A nanobody against a DUF2312 domain-containing protein from Rhodobacterales

The surface this nanobody covers is helical and highly charged, with glutamate, aspartate and arginine side chains set around a patch of tyrosine, leucine and alanine. It belongs to a DUF2312 domain-containing protein from Rhodobacterales, and the sequence used may be just one domain of that protein. Every structure here is a computed model, and every gain or loss in binding is a prediction rather than a measurement.

Target sequence: MSELSNTQKRELIYVSERIKEIAVEKARLEEIRDTLDAGTKDLTESERRQRIYAVERLRRLDDERVEALALRRSYLDDA

Starting nanobody: QVQLVESGGGLVQAGDSLRLSCAASGRTVIHRPMGWFRQAPGKERERVASISARGRIIDYADSVKGRFTISRDNAKRTLYLQMNTLKPEDTAVYYCAAAFLLNYVYWGQGTQVTVSS

Predicted starting complex, target first:
Amino acid sequence: MSELSNTQKRELIYVSERIKEIAVEKARLEEIRDTLDAGTKDLTESERRQRIYAVERLRRLDDERVEALALRRSYLDDA
Amino acid sequence: QVQLVESGGGLVQAGDSLRLSCAASGRTVIHRPMGWFRQAPGKERERVASISARGRIIDYADSVKGRFTISRDNAKRTLYLQMNTLKPEDTAVYYCAAAFLLNYVYWGQGTQVTVSS
């Protein structure tokens, strides 16, 4: 039935929680980006930096999400 | 589990190139970020370069940008560090590492790189 070590069981729990956290963080960053993109006036310097950060953060979160999902699937296949 | 073994270190002269390899074992390693770290005598270990599981996100320490290239071959479960234009300050033990999420938790034993003037 379960062939996972105690370490792998803890990693499965943590990766599952991280996937949920990523979804929440992505949704917030997407809202920021979309709000700034839909505005009718030029962005301030602060807003421009915020948009750059959001886009870069989203790219890294998407990559982390793919990694976390692949790792979770690997552990679930072993279980 | 994940096990990592570095190779390719040695003694070279400033300006030379050297390629490090890291043989990885373990089924999950292809889904993990990996990196090269180094530690010079009397200094803290520092990240040299990191690469995401799919190779899409790559980061370098400022001191090595333009000179070092990280890459991975997931079919061979091998991580590489191409080091060009080596300097005496690159002298260190170089470690291969693999992550759980963004925390590096698996480490090799290290390979010595010594760059003489």

Residues are numbered sequentially along each chain, not by an antibody scheme. In the starting model, CDR1 lies along the target from E67 to D78, where the nanobody's R27 forms a salt bridge. CDR2 covers the target's R59 to E67, and CDR3 reaches across to its E11, Y14 and R18. Each design is made from the working design, the best so far, and compared with it.

The first design combines F100->V and Y106->G in CDR3 and gives a large predicted loss. The nanobody's F100 rests against the target's E11, Y14 and L71, while Y106 only grazes E11. The variant has no reliable pose. Removing both rings probably leaves space unfilled, though the loss cannot be assigned to either substitution alone.

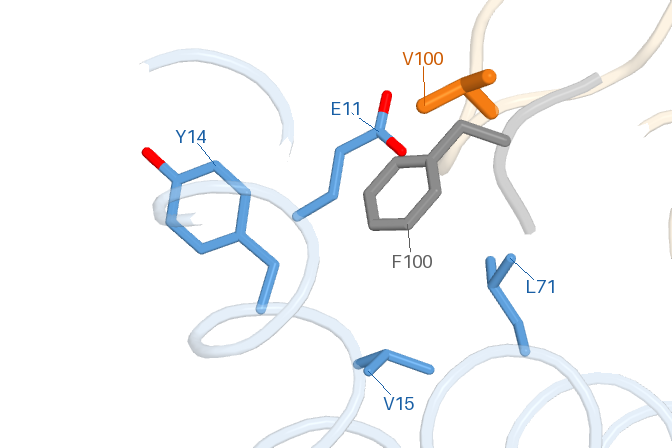
F100->V near the target's E11, Y14, V15 and L71, with the variant laid onto the earlier pose; in the close-ups the old side chain is gray, the new one orange and target residues blue. Each close-up shows one of several predicted models, with close polar atoms joined by dashes; the text counts only contacts that most of the models share.

S52->I, in CDR2, is predicted to impair binding severely. The serine hydrogen-bonds to the target's D63, and without it the nanobody cannot be placed with confidence. Isoleucine has no hydroxyl to donate and brings nonpolar bulk next to a carboxylate, either of which could explain the result.

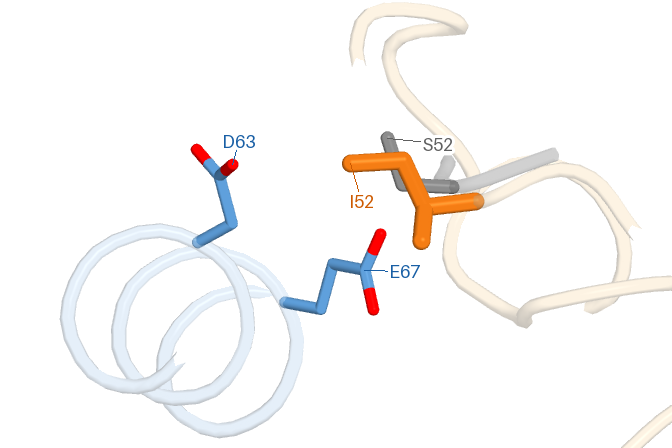
S52->I beside the target's D63 and E67.

With I57->W, also in CDR2, predicted affinity decreases. The isoleucine nestles against the target's R59, R60 and D63, and the tryptophan version has no well-defined binding mode. An indole can stack against arginine, but here it may be too broad to fit.

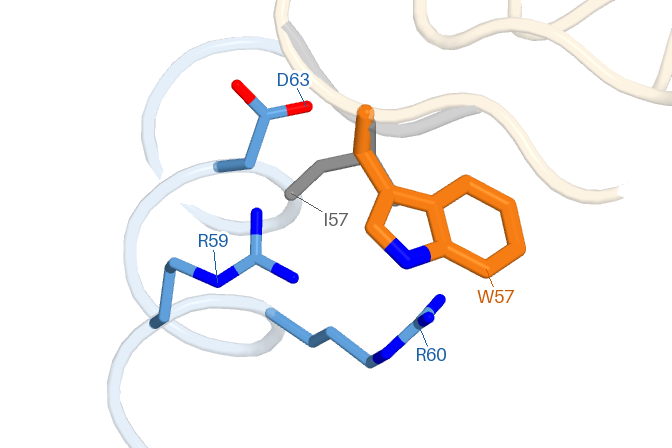
I57->W at the target's R59, R60 and D63, with the variant laid onto the earlier pose.

I57->Y is expected to reduce affinity sharply. Again the fit against the target's R59, R60 and D63 gives way to an uncertain pose. Since tyrosine fares worse than the larger tryptophan, size alone is not the explanation; the site seems to suit a branched aliphatic shape better than a flat ring.

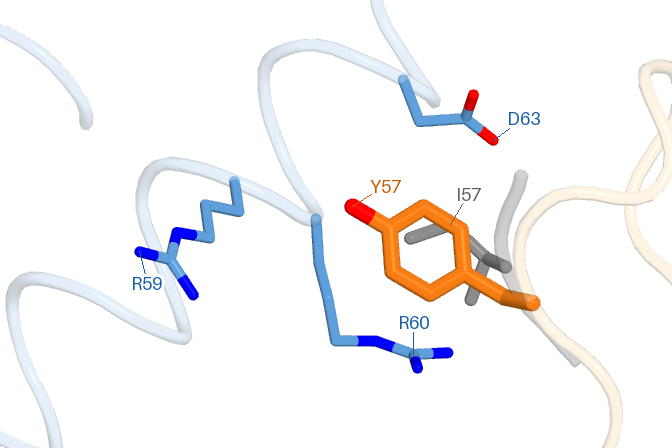
I57->Y with the target's R59, R60 and D63.

In CDR1, T28->V brings a large predicted loss. The threonine touches the target's L71, and the valine variant yields no dependable complex. That contact does not explain the outcome, as valine has nearly the same shape and should suit a leucine. Perhaps the hydroxyl helps to shape the loop.

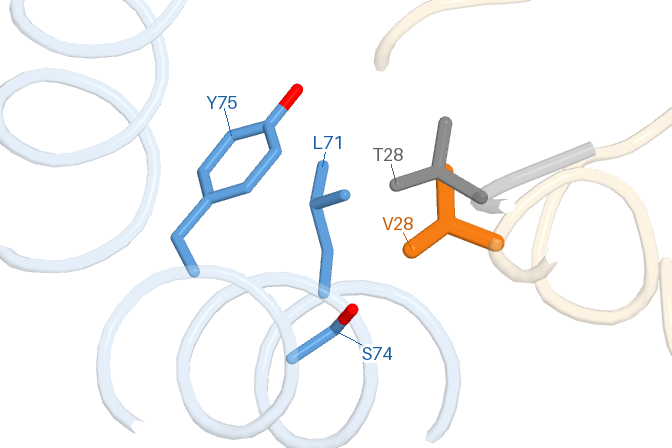
T28->V near the target's L71, S74 and Y75.

L101->F, in CDR3, is predicted to be very damaging. The leucine lies against the target's R18 and A68, whereas the phenylalanine variant finds no convincing position. Both are hydrophobic, so the likelier difficulty is the wider, more rigid ring.

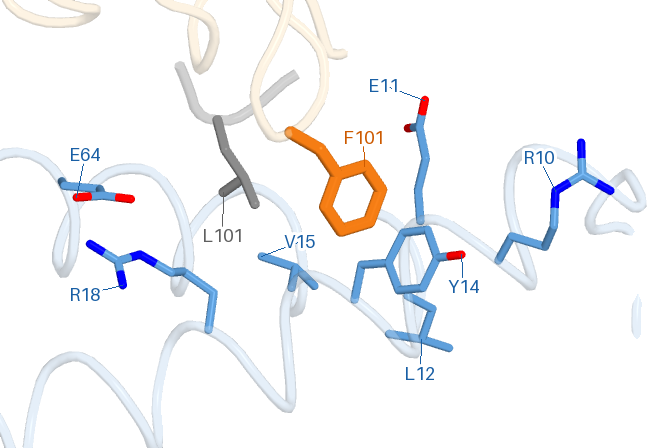
L101->F among the target's Y14, V15, R18 and E64, with the variant laid onto the earlier pose.

Predicted affinity falls steeply with R32->P in CDR1. The arginine leans on the target's L71 and hydrogen-bonds to its Y75, and the pose becomes unreliable once it is gone. Proline lacks both the reach and the hydrogen-bond donors, and beside the nanobody's P33 it may also constrain the loop.

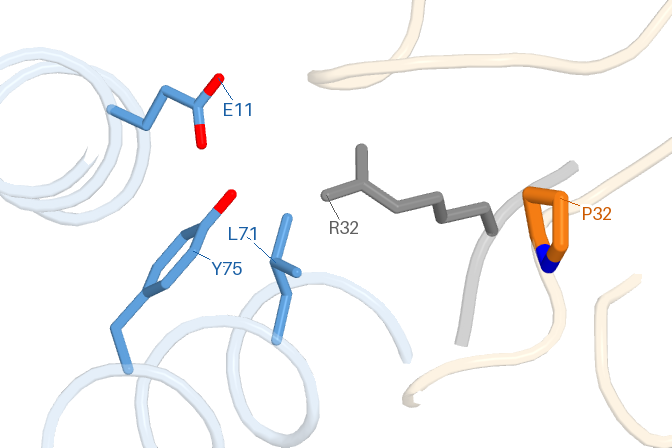
R32->P facing the target's E11, L71 and Y75.

T28->N is predicted to impair binding. The threonine's contact with the target's L71 is replaced by no trustworthy pose. Asparagine is polar without threonine's branching, and valine is branched without its polarity, so the position may need both properties.

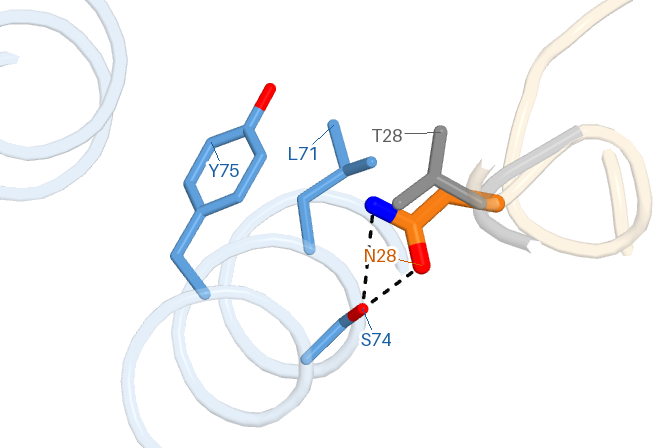
T28->N near the target's L71, S74 and Y75.

D59->N, in CDR2, is a predicted loss. The nanobody's aspartate forms a salt bridge with the target's R60, which the neutral asparagine only brushes. The nanobody's I57 also loses touch with the target's R59, although its Y106 gains a hydrogen bond to the target's E11. With the side-chain shape almost unchanged, the negative charge is probably what matters.

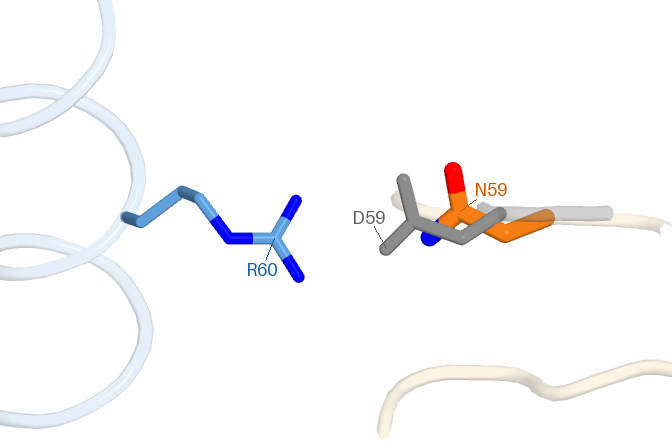
D59->N opposite the target's R60.

H31->S, in CDR1, is expected to reduce affinity. The histidine ring sits against the target's A70, and the serine variant's placement is uncertain. Serine is presumably too short to cover that small nonpolar spot.

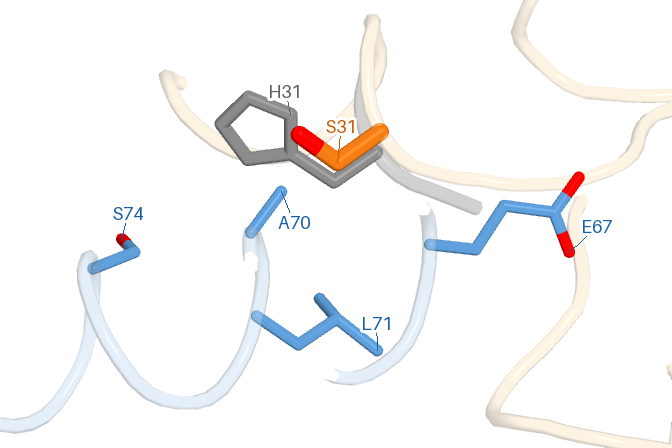
H31->S near the target's E67, A70, L71 and S74.

F100->W is predicted to impair binding greatly. Where phenylalanine fits against the target's E11, Y14 and L71, tryptophan gives no credible bound arrangement. Being aromatic is evidently not enough, and the fused rings may need more room than this loop allows.

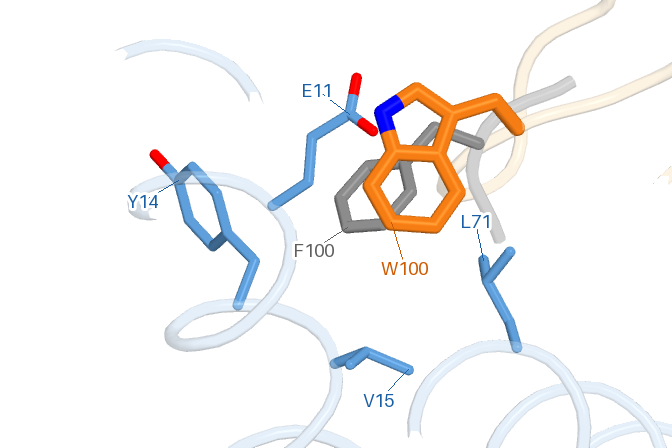
F100->W amid the target's E11, Y14, V15 and L71.

R56->I, in CDR2, is a predicted gain. The nanobody's arginine makes only glancing contact with the target's R59 and D63, while with isoleucine the backbone at this position hydrogen-bonds to R59. Elsewhere the nanobody's R27 gains a hydrogen bond to the backbone of the target's S74, and R32 slips off the target's L71. Removing a positive charge beside a target arginine plausibly lets the loop settle closer. This becomes the working design.

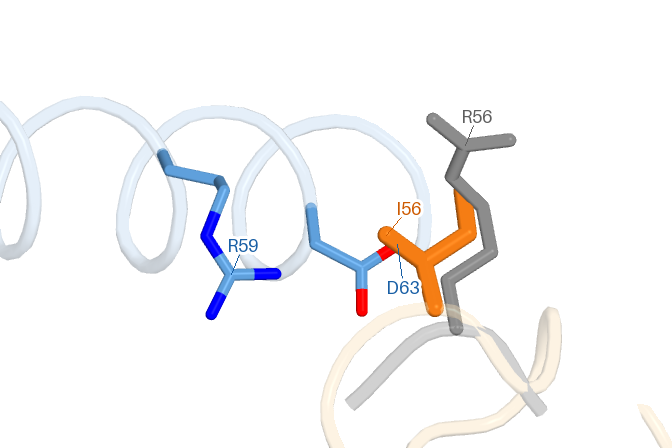
R56->I beside the target's R59 and D63.

On that background, F100->Y causes a large decrease in predicted affinity. The phenylalanine now touches the target's V15 as well as E11, Y14 and L71, and the tyrosine variant cannot be positioned reliably. The added hydroxyl may have no room or partner with the loop arranged as it is.

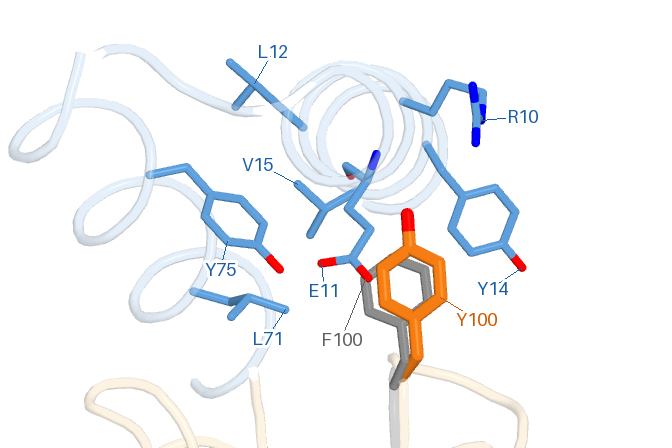
F100->Y with the target's E11, Y14, V15, L71 and Y75.

Pairing A53->V in CDR2 with F100->Y is predicted to be severely damaging. The alanine lies against the target's E67 and hydrogen-bonds to it through the backbone, while F100 meets the target's E11, Y14, V15 and L71. The variant has no settled pose. Valine might crowd E67, but the tyrosine alone gives a large predicted loss on this background, so little can be said about position 53.

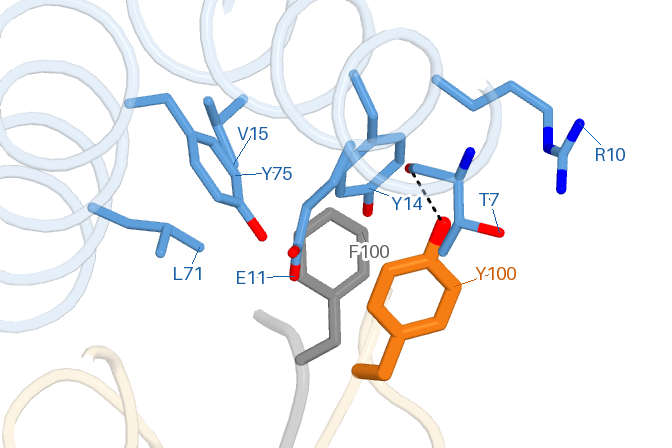
F100->Y with the target's T7, E11, Y14, V15 and L71.

R54->D, in CDR2, is predicted to be tolerated, with essentially no change in affinity. The arginine forms a salt bridge with the target's D63 and rests on V66, whereas the aspartate makes no lasting contact. The nanobody's R32 gains a salt bridge to the target's E11 and regains L71, and L101 meets the target's E64. Meanwhile R27 loses its hydrogen bonds to the target's S74, and H31 leaves L71. These shifts may offset one another, and the working design keeps R54.

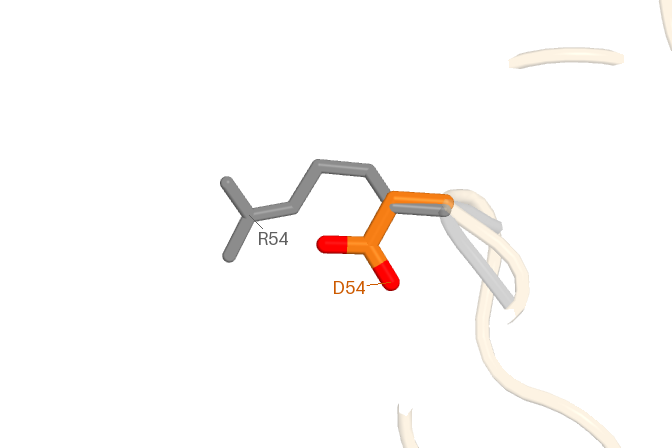
R54->D with the old binder laid onto the new pose, where no target residue is close enough to be drawn.

L102->G together with V105->T, both in CDR3, is predicted to improve binding. The leucine touches the target's E64 and the glycine does not, while position 105 has no persistent target contact either way. The contacts therefore do not explain the gain. Glycine may free the loop or remove a poor match between leucine and a carboxylate, and threonine may suit an exposed site, but their effects cannot be separated. Both enter the working design.

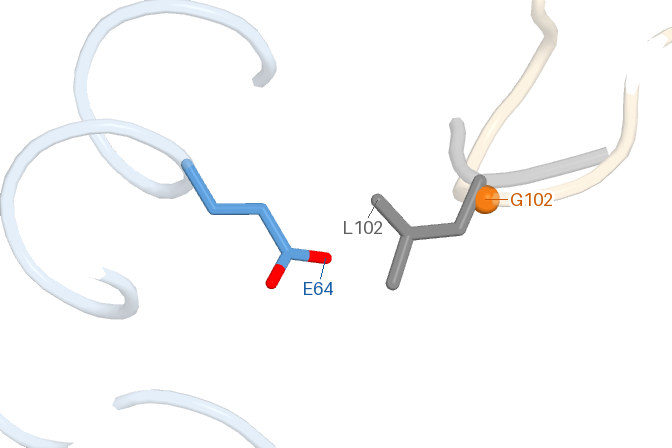
L102->G next to the target's E64.

I56->L leaves predicted affinity about the same. In the current model the isoleucine lies against the target's D63, and leucine trades this for a backbone hydrogen bond to the target's R59. Either uncharged aliphatic residue seems to serve, which fits the idea that losing the arginine is what helps. I56 stays.

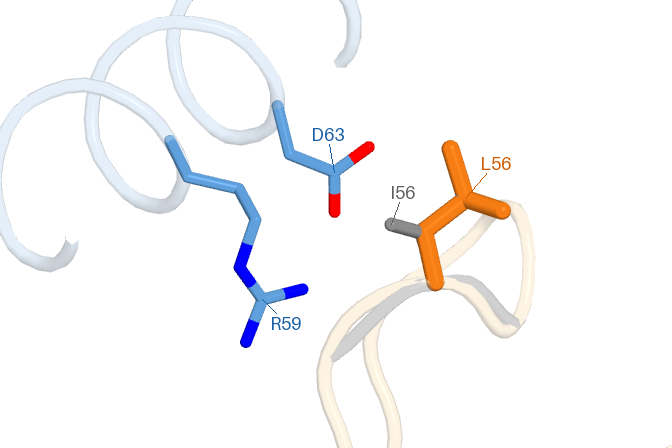
I56->L beside the target's R59 and D63.

R54->K with L101->I is expected to reduce affinity substantially. Beforehand, R54 engages the target's D63 and V66, and L101 now lies against its Y14, V15 and R18; afterwards there is no secure pose. The earlier tolerance of aspartate at 54 casts suspicion on isoleucine, which branches closer to the backbone than leucine, but neither substitution is tested alone.

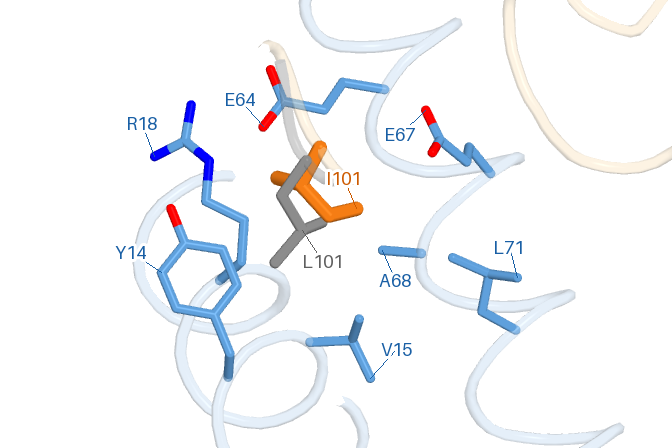
L101->I among the target's Y14, V15, R18, E64 and A68.

F100->Y, now made in the presence of G102 and T105, is predicted to be advantageous. Phenylalanine sits against the target's E11, Y14, V15 and L71, whereas tyrosine lies against T7 and E11 and hydrogen-bonds to the T7 backbone. The nanobody's L101 moves from the target's V15 and R18 to E11, R32 gains a salt bridge to E11, and I56 regains its backbone hydrogen bond to the target's R59. Only positions 102 and 105 distinguish this from the earlier design with F100->Y alone, so the altered loop probably lets the tyrosine reach a polar partner. The substitution is kept.

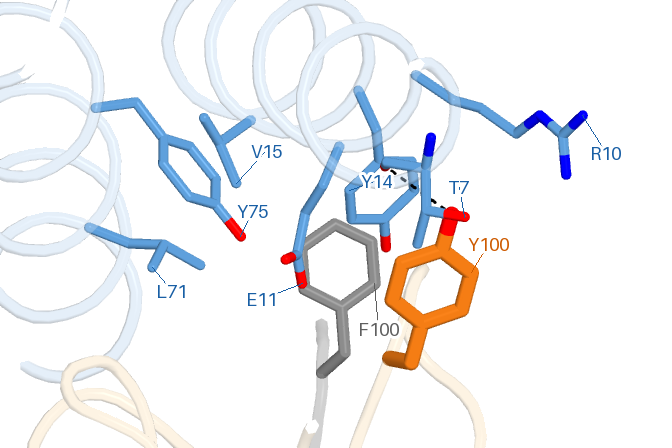
F100->Y with the target's T7, E11, Y14, V15 and L71.

The best design overall thus carries R56->I, F100->Y, L102->G and V105->T. It shows a large predicted gain over the starting nanobody, and its interface is modelled with confidence.

Final nanobody: QVQLVESGGGLVQAGDSLRLSCAASGRTVIHRPMGWFRQAPGKERERVASISARGIIIDYADSVKGRFTISRDNAKRTLYLQMNTLKPEDTAVYYCAAAYLGNYTYWGQGTQVTVSS

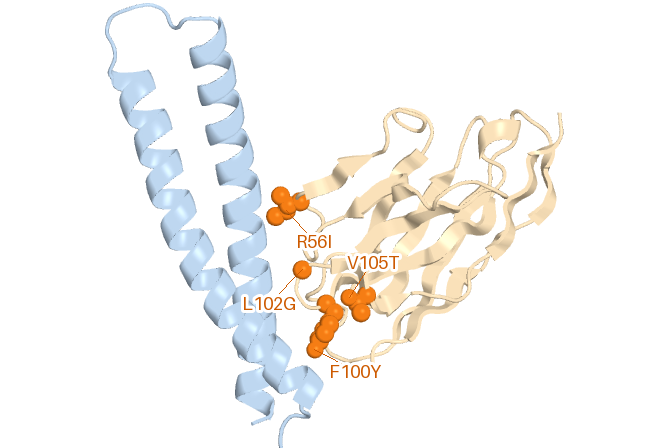
The whole final complex, with the target pale blue, the nanobody pale orange and side chains that differ from the start as orange spheres.

Against this target, the predictions favor a binder that pairs polar partners with closely fitted side chains. In CDR1 that means threonine at 28 and histidine at 31 over the target's A70, L71 and Y75, and a long arginine at 32 reaching E11 and Y75. The nanobody's R27, bridging to the target's D78, and its P33 and A53, against E67, also contribute contacts, but none is changed on its own. In CDR2 the predictions favor a small hydrogen-bond donor at 52 for the target's D63, an uncharged aliphatic residue at 56 beside its R59, isoleucine at 57, and a negative charge at 59 for its R60. The salt bridge from position 54 appears dispensable.

In CDR3 they favor leucine at 101 against the target's E11 and Y14, and a single aromatic ring at 100: phenylalanine in the original loop, or tyrosine once G102 and T105 are present. They disfavor rings at 57 and 101, tryptophan at 100, proline at 32, isoleucine at 52, serine at 31, and even the modest changes tried at 28 and 59.